Student: The target is a cyanophage baseplate Pam3 plug gp18 domain-containing protein from Kingella: MLALTLADANDFVIEAELDGAEYALHFAWNDENSYWALGLENADGVMQFEGLRICPNVDILAGLRYLDVPQGVLFCDGEPDRMAFVDERAQMIYAGADDVFV

The starting minibinder is: SEAYQRRINRRVRRIQRRLREVFLEAFGPAYDRLRVTGRPRPERGVHMFRFEAPPGVAFPEDELRALLAEEGVEILELDPRRLVIVRRFPPQ

Computed backbone of the complex, before any changes:
């Protein structure tokens, strides 16, 4: 499992290596409705999805694996309010596909 | 390991909190337009972050150099519009 290193801004991108492939995870804080919106670019810089609300303790990529996205499980451990990642009250976790079938 | 990565993330977050205070003071409402790109490589023990200043405002260079030196953070680039920093950790 991988605990992602995130940034502290209302709008940021994390260029992460997941299962040996490069992805760009876009985080945008929706202040009006108080949630983080997630977008993902594949290794070629092509946006696969965007504007997806991050909810706690769900398989974020469920139903999206037909796109060019990581095939493991991405989830948020904790309630992802604006400061939760900085304050260590929430974490973005990626479990690679092989972690599930050991 | 997840434990190692959580520990590294905690150390990065301390620096982020201090930077936030500087950015909020320097940019005021323009802070919402600050853009950050992170490139964490925990297996290599290297975390790089690039910051792009909001339009119409500039990074407070002297204050940032002092803060980042105090925190042991390497500056790769700093001008009124861009800040690129690196934090190195022992790899796992």
């Amino acid at each position: 499992m991988l605990a992602l290193t995130l940034a502290d801004a209302n709008d940021f991108v994390i260029e992460a290596e997941l299962d040996g492939a490069e992805y760009a995870l876009h985080f945008a804080w929706n202040d009006e409705n108080s949630y983080w919106a997630l977008g993902l670019e594949n290794a070629d810089g092509v946006m696969q999805f965007e504007g997806l609300r991050i909810c706690p303790n769900v398989d974020i990529l469920a139903g999206l694996r037909y796109l060019d996205v990581p095939q493991g499980v991405l989830f948020c451990d904790g309630e992802p309010d604006r400061m939760a990642f900085v304050d260590e009250r929430a974490q973005m976790i990626y479990a690679g596909a092989d972690d599930v079938f050991v | 390991s997840e434990a190692y990565q959580r520990r590294i993330n905690r150390r990065v977050r301390r620096i982020q909190r201090r930077l936030r205070e500087v950015f909020l003071e320097a940019f005021g409402p323009a802070y919402d337009r600050l853009r950050v790109t992170g490139r964490p490589r925990p297996e290599r023990g290297v975390h790089m972050f690039r910051f792009e200043a909001p339009p119409g405002v500039a990074f407070p260079e002297d204050e940032l150099r002092a803060l980042l030196a105090e925190e042991g953070v390497e500056i790769l680039e700093l001008d009124p519009r861009r800040l690129v920093i690196v934090r190195r950790f022992p790899p796992q």

Where do they meet?

Tutor: The binder's first helix runs along the target's N-terminal loop and the region around target E88. Its first strand pairs with the target strand carrying V13 and E15. These structures and all changes in binding are computed, with no laboratory measurement behind them.

Student: Call the best design so far the reference, and let residues be the binder's unless marked as the target's. What does E2R/N9Q/T37R do?

Tutor: Predicted binding is about the same. On the first strand, R37 adds a salt bridge to target E15. On the first helix, Q9 keeps a hydrogen bond to target T5 but loses those to the target backbone at A3 and L4, while R2 makes no lasting contact. Gains and losses may cancel, and the start remains the reference.

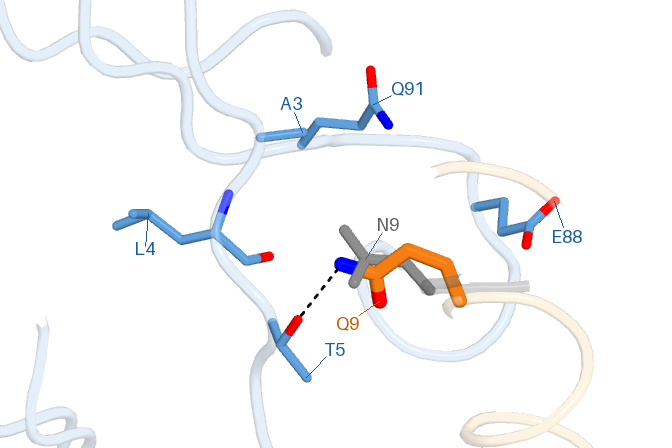
N9Q beside target A3, L4, T5, E88 and Q91, with the old side chain gray, the new one orange and target residues blue. Here and below, any dashes link polar atoms that lie close in one sampled model; some don't hold up in repeat predictions, and the text doesn't count them.

Student: What about T37S?

Tutor: It weakens predicted binding. Threonine rests against target V13 and E15, whereas serine only grazes V13. The missing methyl group probably supplied useful packing across the paired strands.

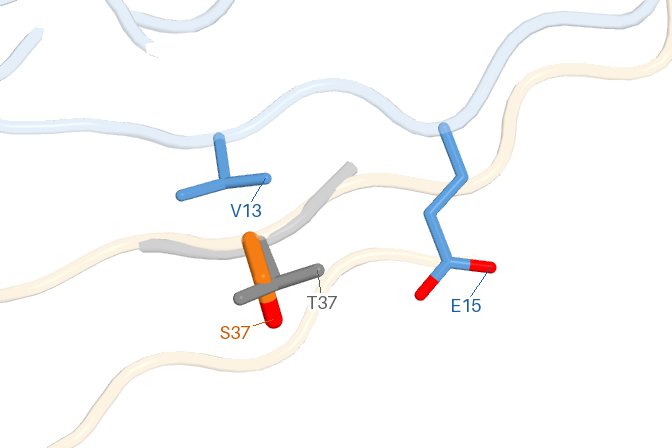
T37S with target V13 and E15.

Student: And D32Y, in the second helix?

Tutor: Predicted binding is much weaker. A hydrogen bond to target N10 gives way to simple packing, and N9 loses its bonds to target A3 and T5. The bulky ring may shift how the binder sits.

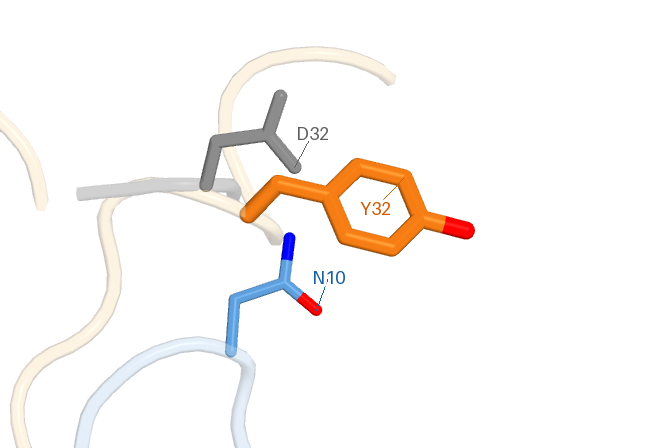
D32Y next to target N10.

Student: How does Y4R/Q16L/D62E fare?

Tutor: Much weaker binding is predicted. In the first helix, leucine still touches target A7 but cannot replace glutamine's hydrogen bond to the backbone of target L6. Positions 4 and 62 have no stable contact, so Q16L is the likeliest cause, though it is not isolated.

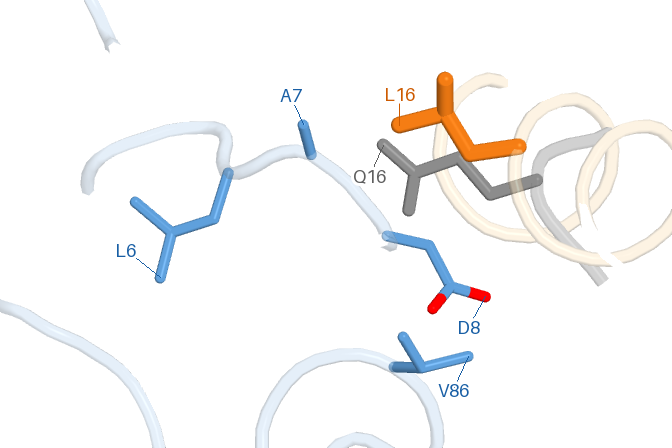
Q16L among target L6, A7, D8 and V86.

Student: What happens with N9G/D32S/H47T?

Tutor: Predicted binding falls sharply, and the binder cannot be placed reliably. Glycine removes the amide that bonded to the target's N-terminal loop and may loosen the helix, but any of these mutations could contribute.

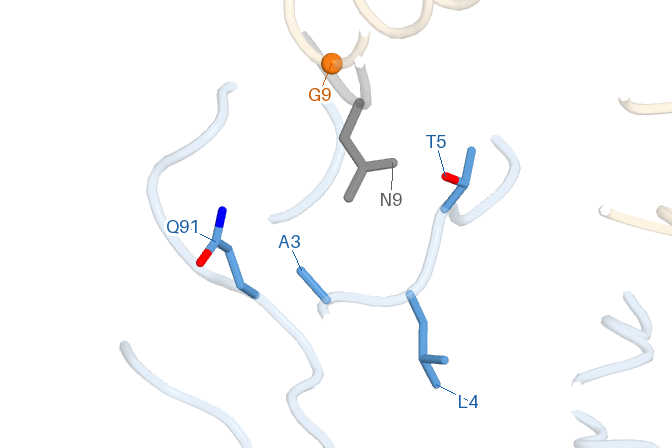
N9G with target A3, L4, T5 and Q91.

Student: And with R17Q/D32M/G38A?

Tutor: This step gives far weaker predicted binding. Q17 loses arginine's hydrogen bond to the backbone of target V86, and M32 touches target N10 without bonding to it. A38 preserves the strand pairing with target V13 and E15. Their separate effects are unclear.

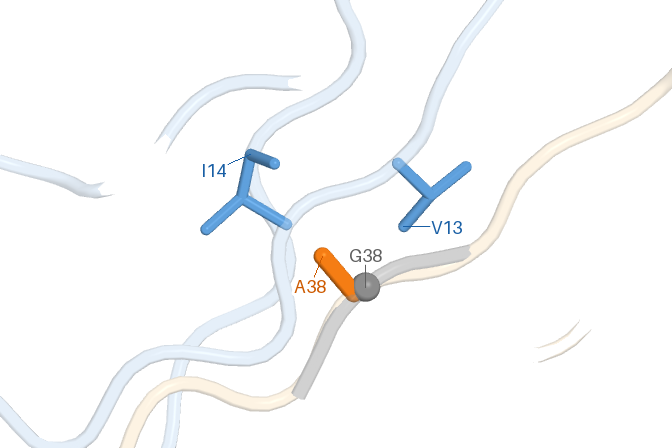
G38A beside target V13 and I14.

Student: What does R41Y do, on the first strand?

Tutor: Predicted binding hardly changes. Tyrosine gives up a salt bridge to target E22 and a hydrogen bond to the backbone of target E15. However, R39 takes over the bridge, which may compensate. The mutation is not kept.

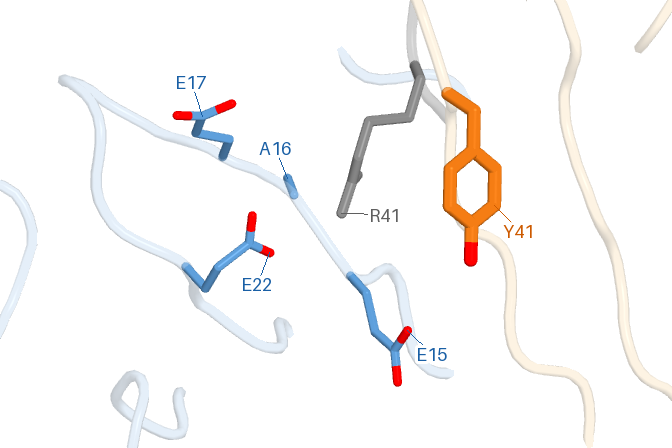
R41Y near target E15, A16, E17 and E22.

Student: How about N9Q/Y31A/L34V?

Tutor: Binding is predicted to be weaker. Alanine cannot make tyrosine's hydrogen bond to the backbone of target D8, and Q9 retains only the bond to target A3. Loop residue 34 stays at the margin. Losing Y31 plausibly matters, but it does not change alone.

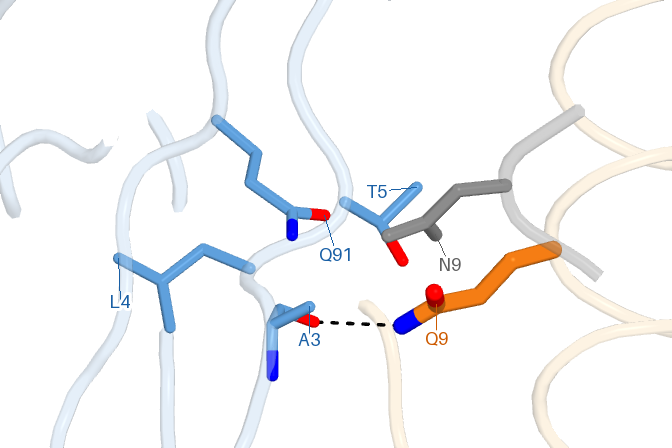
N9Q with target A3, L4, T5 and Q91.

Student: What comes of Q5L/N9Y/R13F, all in the first helix?

Tutor: Predicted binding is far weaker. Y9 lies against target T5 and F13 against target L6, F85 and V86, while L5 loses contact. The old side chains all made hydrogen bonds to the target backbone, and hydrophobic contact seems a poor substitute along these loops.

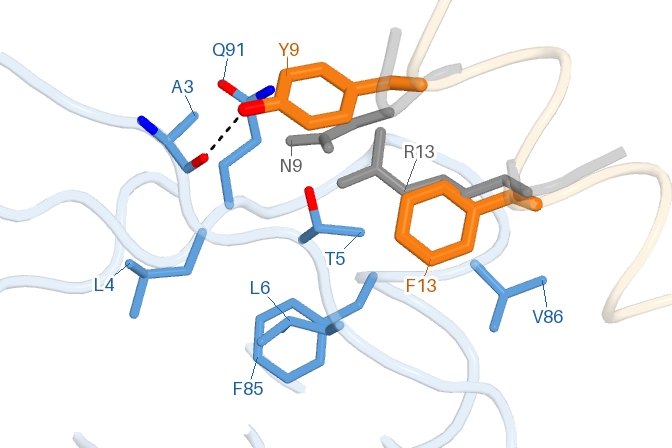
R13F and N9Y with target A3, L4, T5, L6, F85 and V86.

Student: And R10L, on the same helix?

Tutor: The prediction is weaker binding. Leucine stays against target E88 but has no charge to form arginine's salt bridge. That is the visible loss, although it need not be the cause.

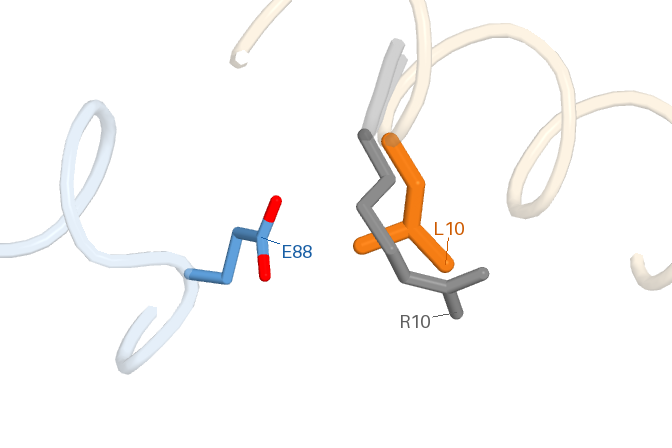
R10L beside target E88.

Student: What about R39Y, on the first strand?

Tutor: Predicted binding weakens. Either side chain leans on target E15, but with tyrosine, T37 loses contact with that glutamate and Q16 moves its backbone partner from target L6 to D8. The cost may be indirect.

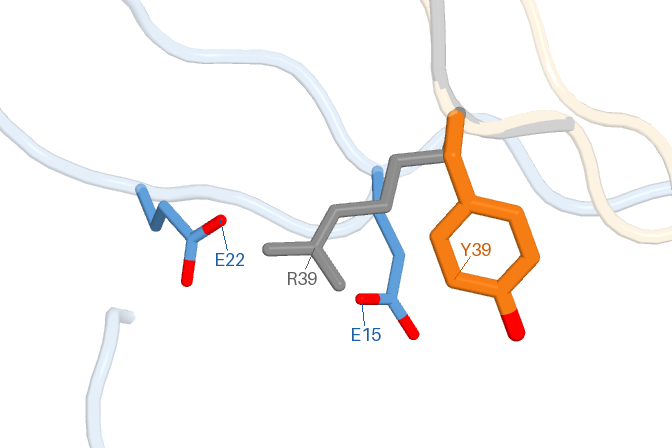
R39Y with target E15 and E22.

Student: How does N9Q/R14Q/T37R compare?

Tutor: Predicted binding is stronger, and this becomes the reference. R37 keeps threonine's packing against target V13 and E15 and adds a salt bridge to the latter. Q9 bonds to the backbone of target A3, while helix position 14 has no lasting contact before or after. N9Q/T37R brought no gain alongside E2R, so the bridge alone cannot explain this result.

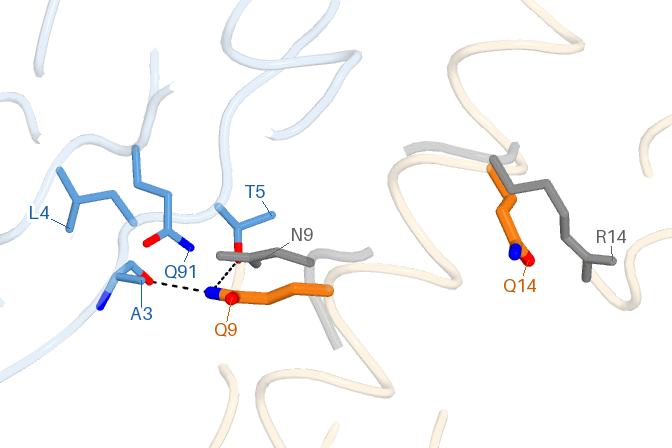
N9Q and R14Q with target A3, L4, T5 and Q91.

Student: From that reference, what does R10I/R20E/R41K do?

Tutor: It makes predicted binding much weaker. On the first helix, R20 paired with target D8 and touched target M83. E20 bridges to target R82 instead, but puts negative charge beside the aspartate, probably a poor trade. I10 also loses the bridge to target E88, while K41 keeps the one to target E22, so the blame may be shared.

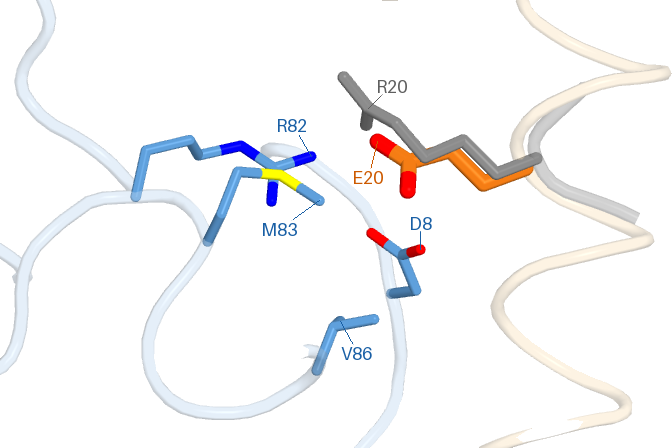
R20E among target D8, R82, M83 and V86.

Student: And R10Y?

Tutor: Predicted binding is essentially unchanged, so the reference stays. Tyrosine has no stable contact with target E88, and D32 loses its bond to target N10. Neither interaction seems essential here, and the contacts do not explain why leucine fared worse earlier.

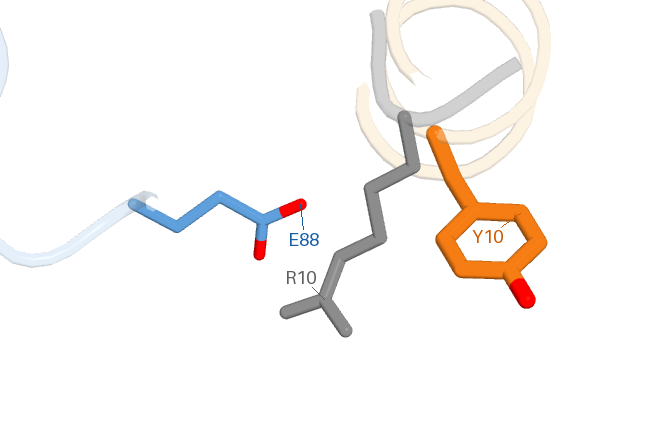
R10Y near target E88.

Student: What happens with Y31D/V36L/R37N?

Tutor: Predicted binding drops steeply, leaving no trustworthy arrangement of the complex. D31 might repel target D8, leucine might crowd the spot where valine met target A7 and A9, and asparagine cannot form a salt bridge with target E15. These remain guesses.

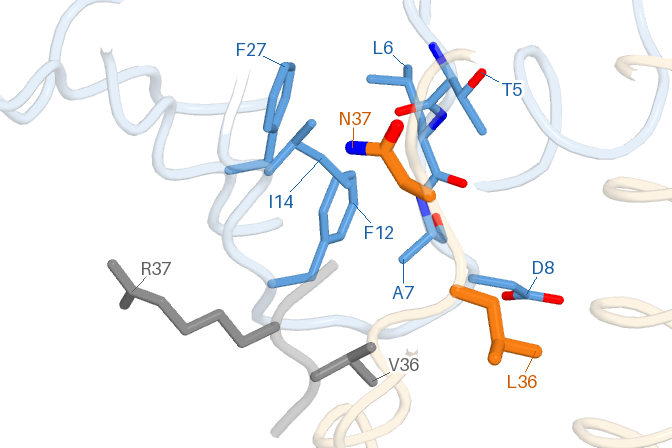
V36L and R37N laid onto the earlier design's pose, with target T5, L6, A7, D8, F12, I14 and F27.

Student: What about H47F, on the second strand?

Tutor: Stronger binding is predicted, and H47F joins the reference. Histidine only brushed target T5, whereas phenylalanine settles against it, although F49 loses contact with target A7. The larger, less polar ring probably covers threonine's methyl group better.

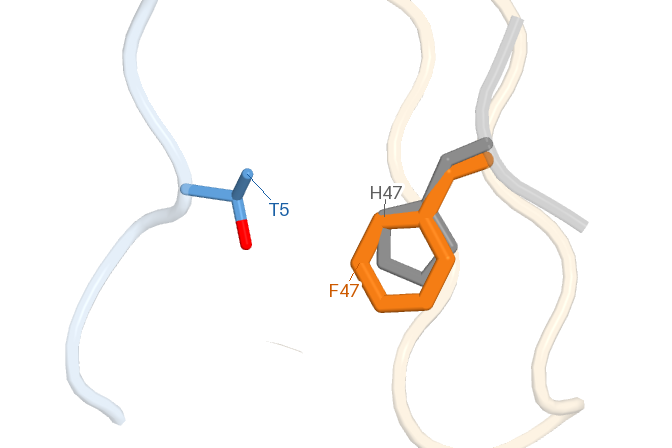
H47F beside target T5.

Student: How does R35K/G38D/R39N fare, along the first strand?

Tutor: Predicted binding is much weaker. The strands stay paired, D38 presses against target I14 and N39 bonds to target E15, while K35 makes no lasting contact. Elsewhere, Q9, R20 and V36 lose contacts with target A3, M83 and A7, respectively. Aspartate may add unwelcome bulk and charge beside an acidic strand, though its effect is not isolated.

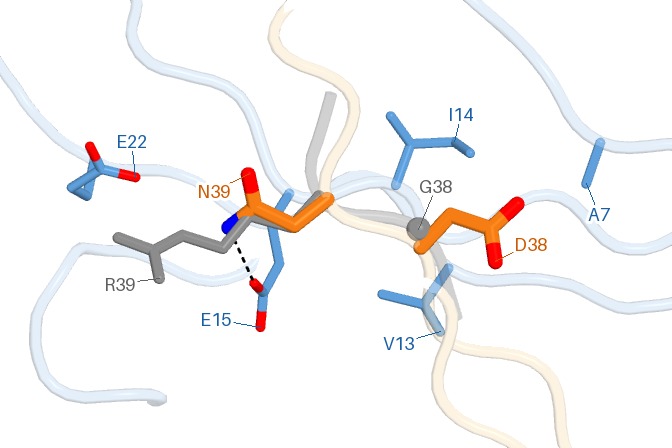
G38D and R39N with target A7, V13, I14, E15 and E22.

Student: And E2R/R17K/L34I?

Tutor: There is little change in predicted binding, and the reference stands. I34 sits closer against target A9 than leucine did, while R2 and K17 merely skim target M1 and V86.

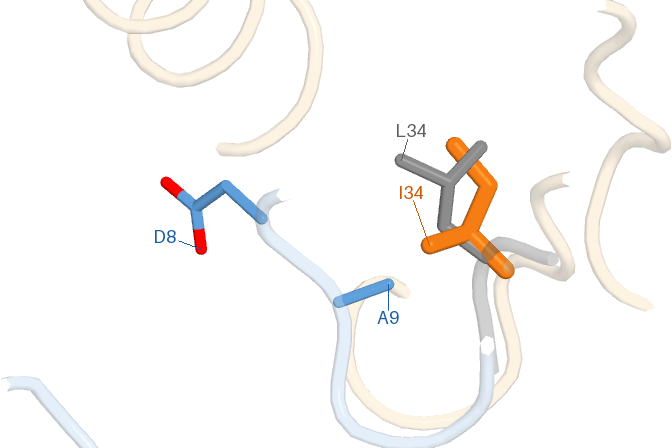
L34I with target D8 and A9.

Student: What does L34I do alone?

Tutor: Predicted binding again stays level, so it is not kept. Both isomers make only glancing contact with target D8, A9 and D11, suggesting that this loop position accepts either shape.

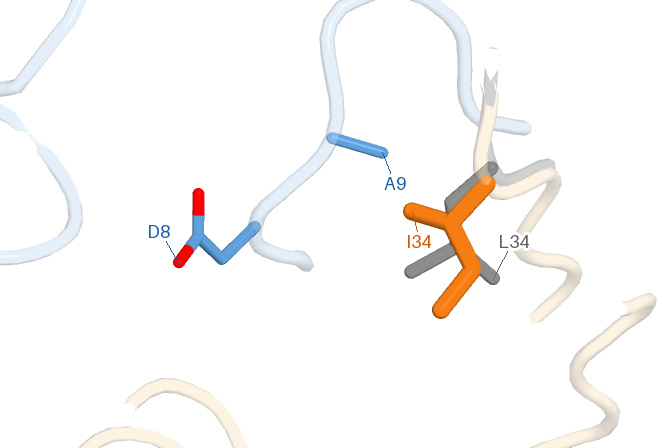
L34I near target D8 and A9.

Student: Which design is best overall?

Tutor: The one carrying N9Q/R14Q/T37R/H47F, with a confidently modelled interface and stronger predicted binding than the start: SEAYQRRIQRRVRQIQRRLREVFLEAFGPAYDRLRVRGRPRPERGVFMFRFEAPPGVAFPEDELRALLAEEGVEILELDPRRLVIVRRFPPQ

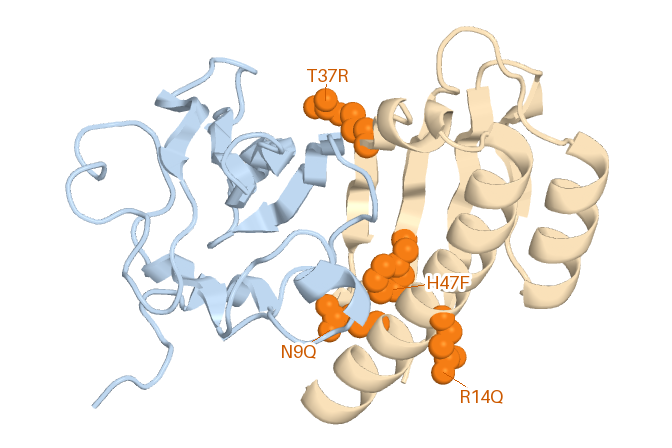
The final complex, with the target pale blue, the binder pale orange and side chains that differ from the start as orange spheres.

Student: So what does this target want from a binder?

Tutor: The predictions favor a strand paired with target V13 and E15 through the backbones of V36 and G38. Position 37 needs enough side chain to pack across that pairing, and arginine also complements target E15. Phenylalanine at 47, against target T5, is the one gain traced to a single mutation.

On the helices, they favor polar groups that reach the target's loop backbone: amides at 9 and 16 and tyrosine at 31. In the final model, R20 pairs with target D8, and R13 with target E88.

They argue against serine at 37, leucine at 10 and tyrosine at 32 or 39. Less certainly, since these came in combinations, they also disfavor acidic residues at 20, 31 or 38, extra bulk at 36 or 38, and hydrophobic replacements for the first helix's hydrogen-bonding side chains.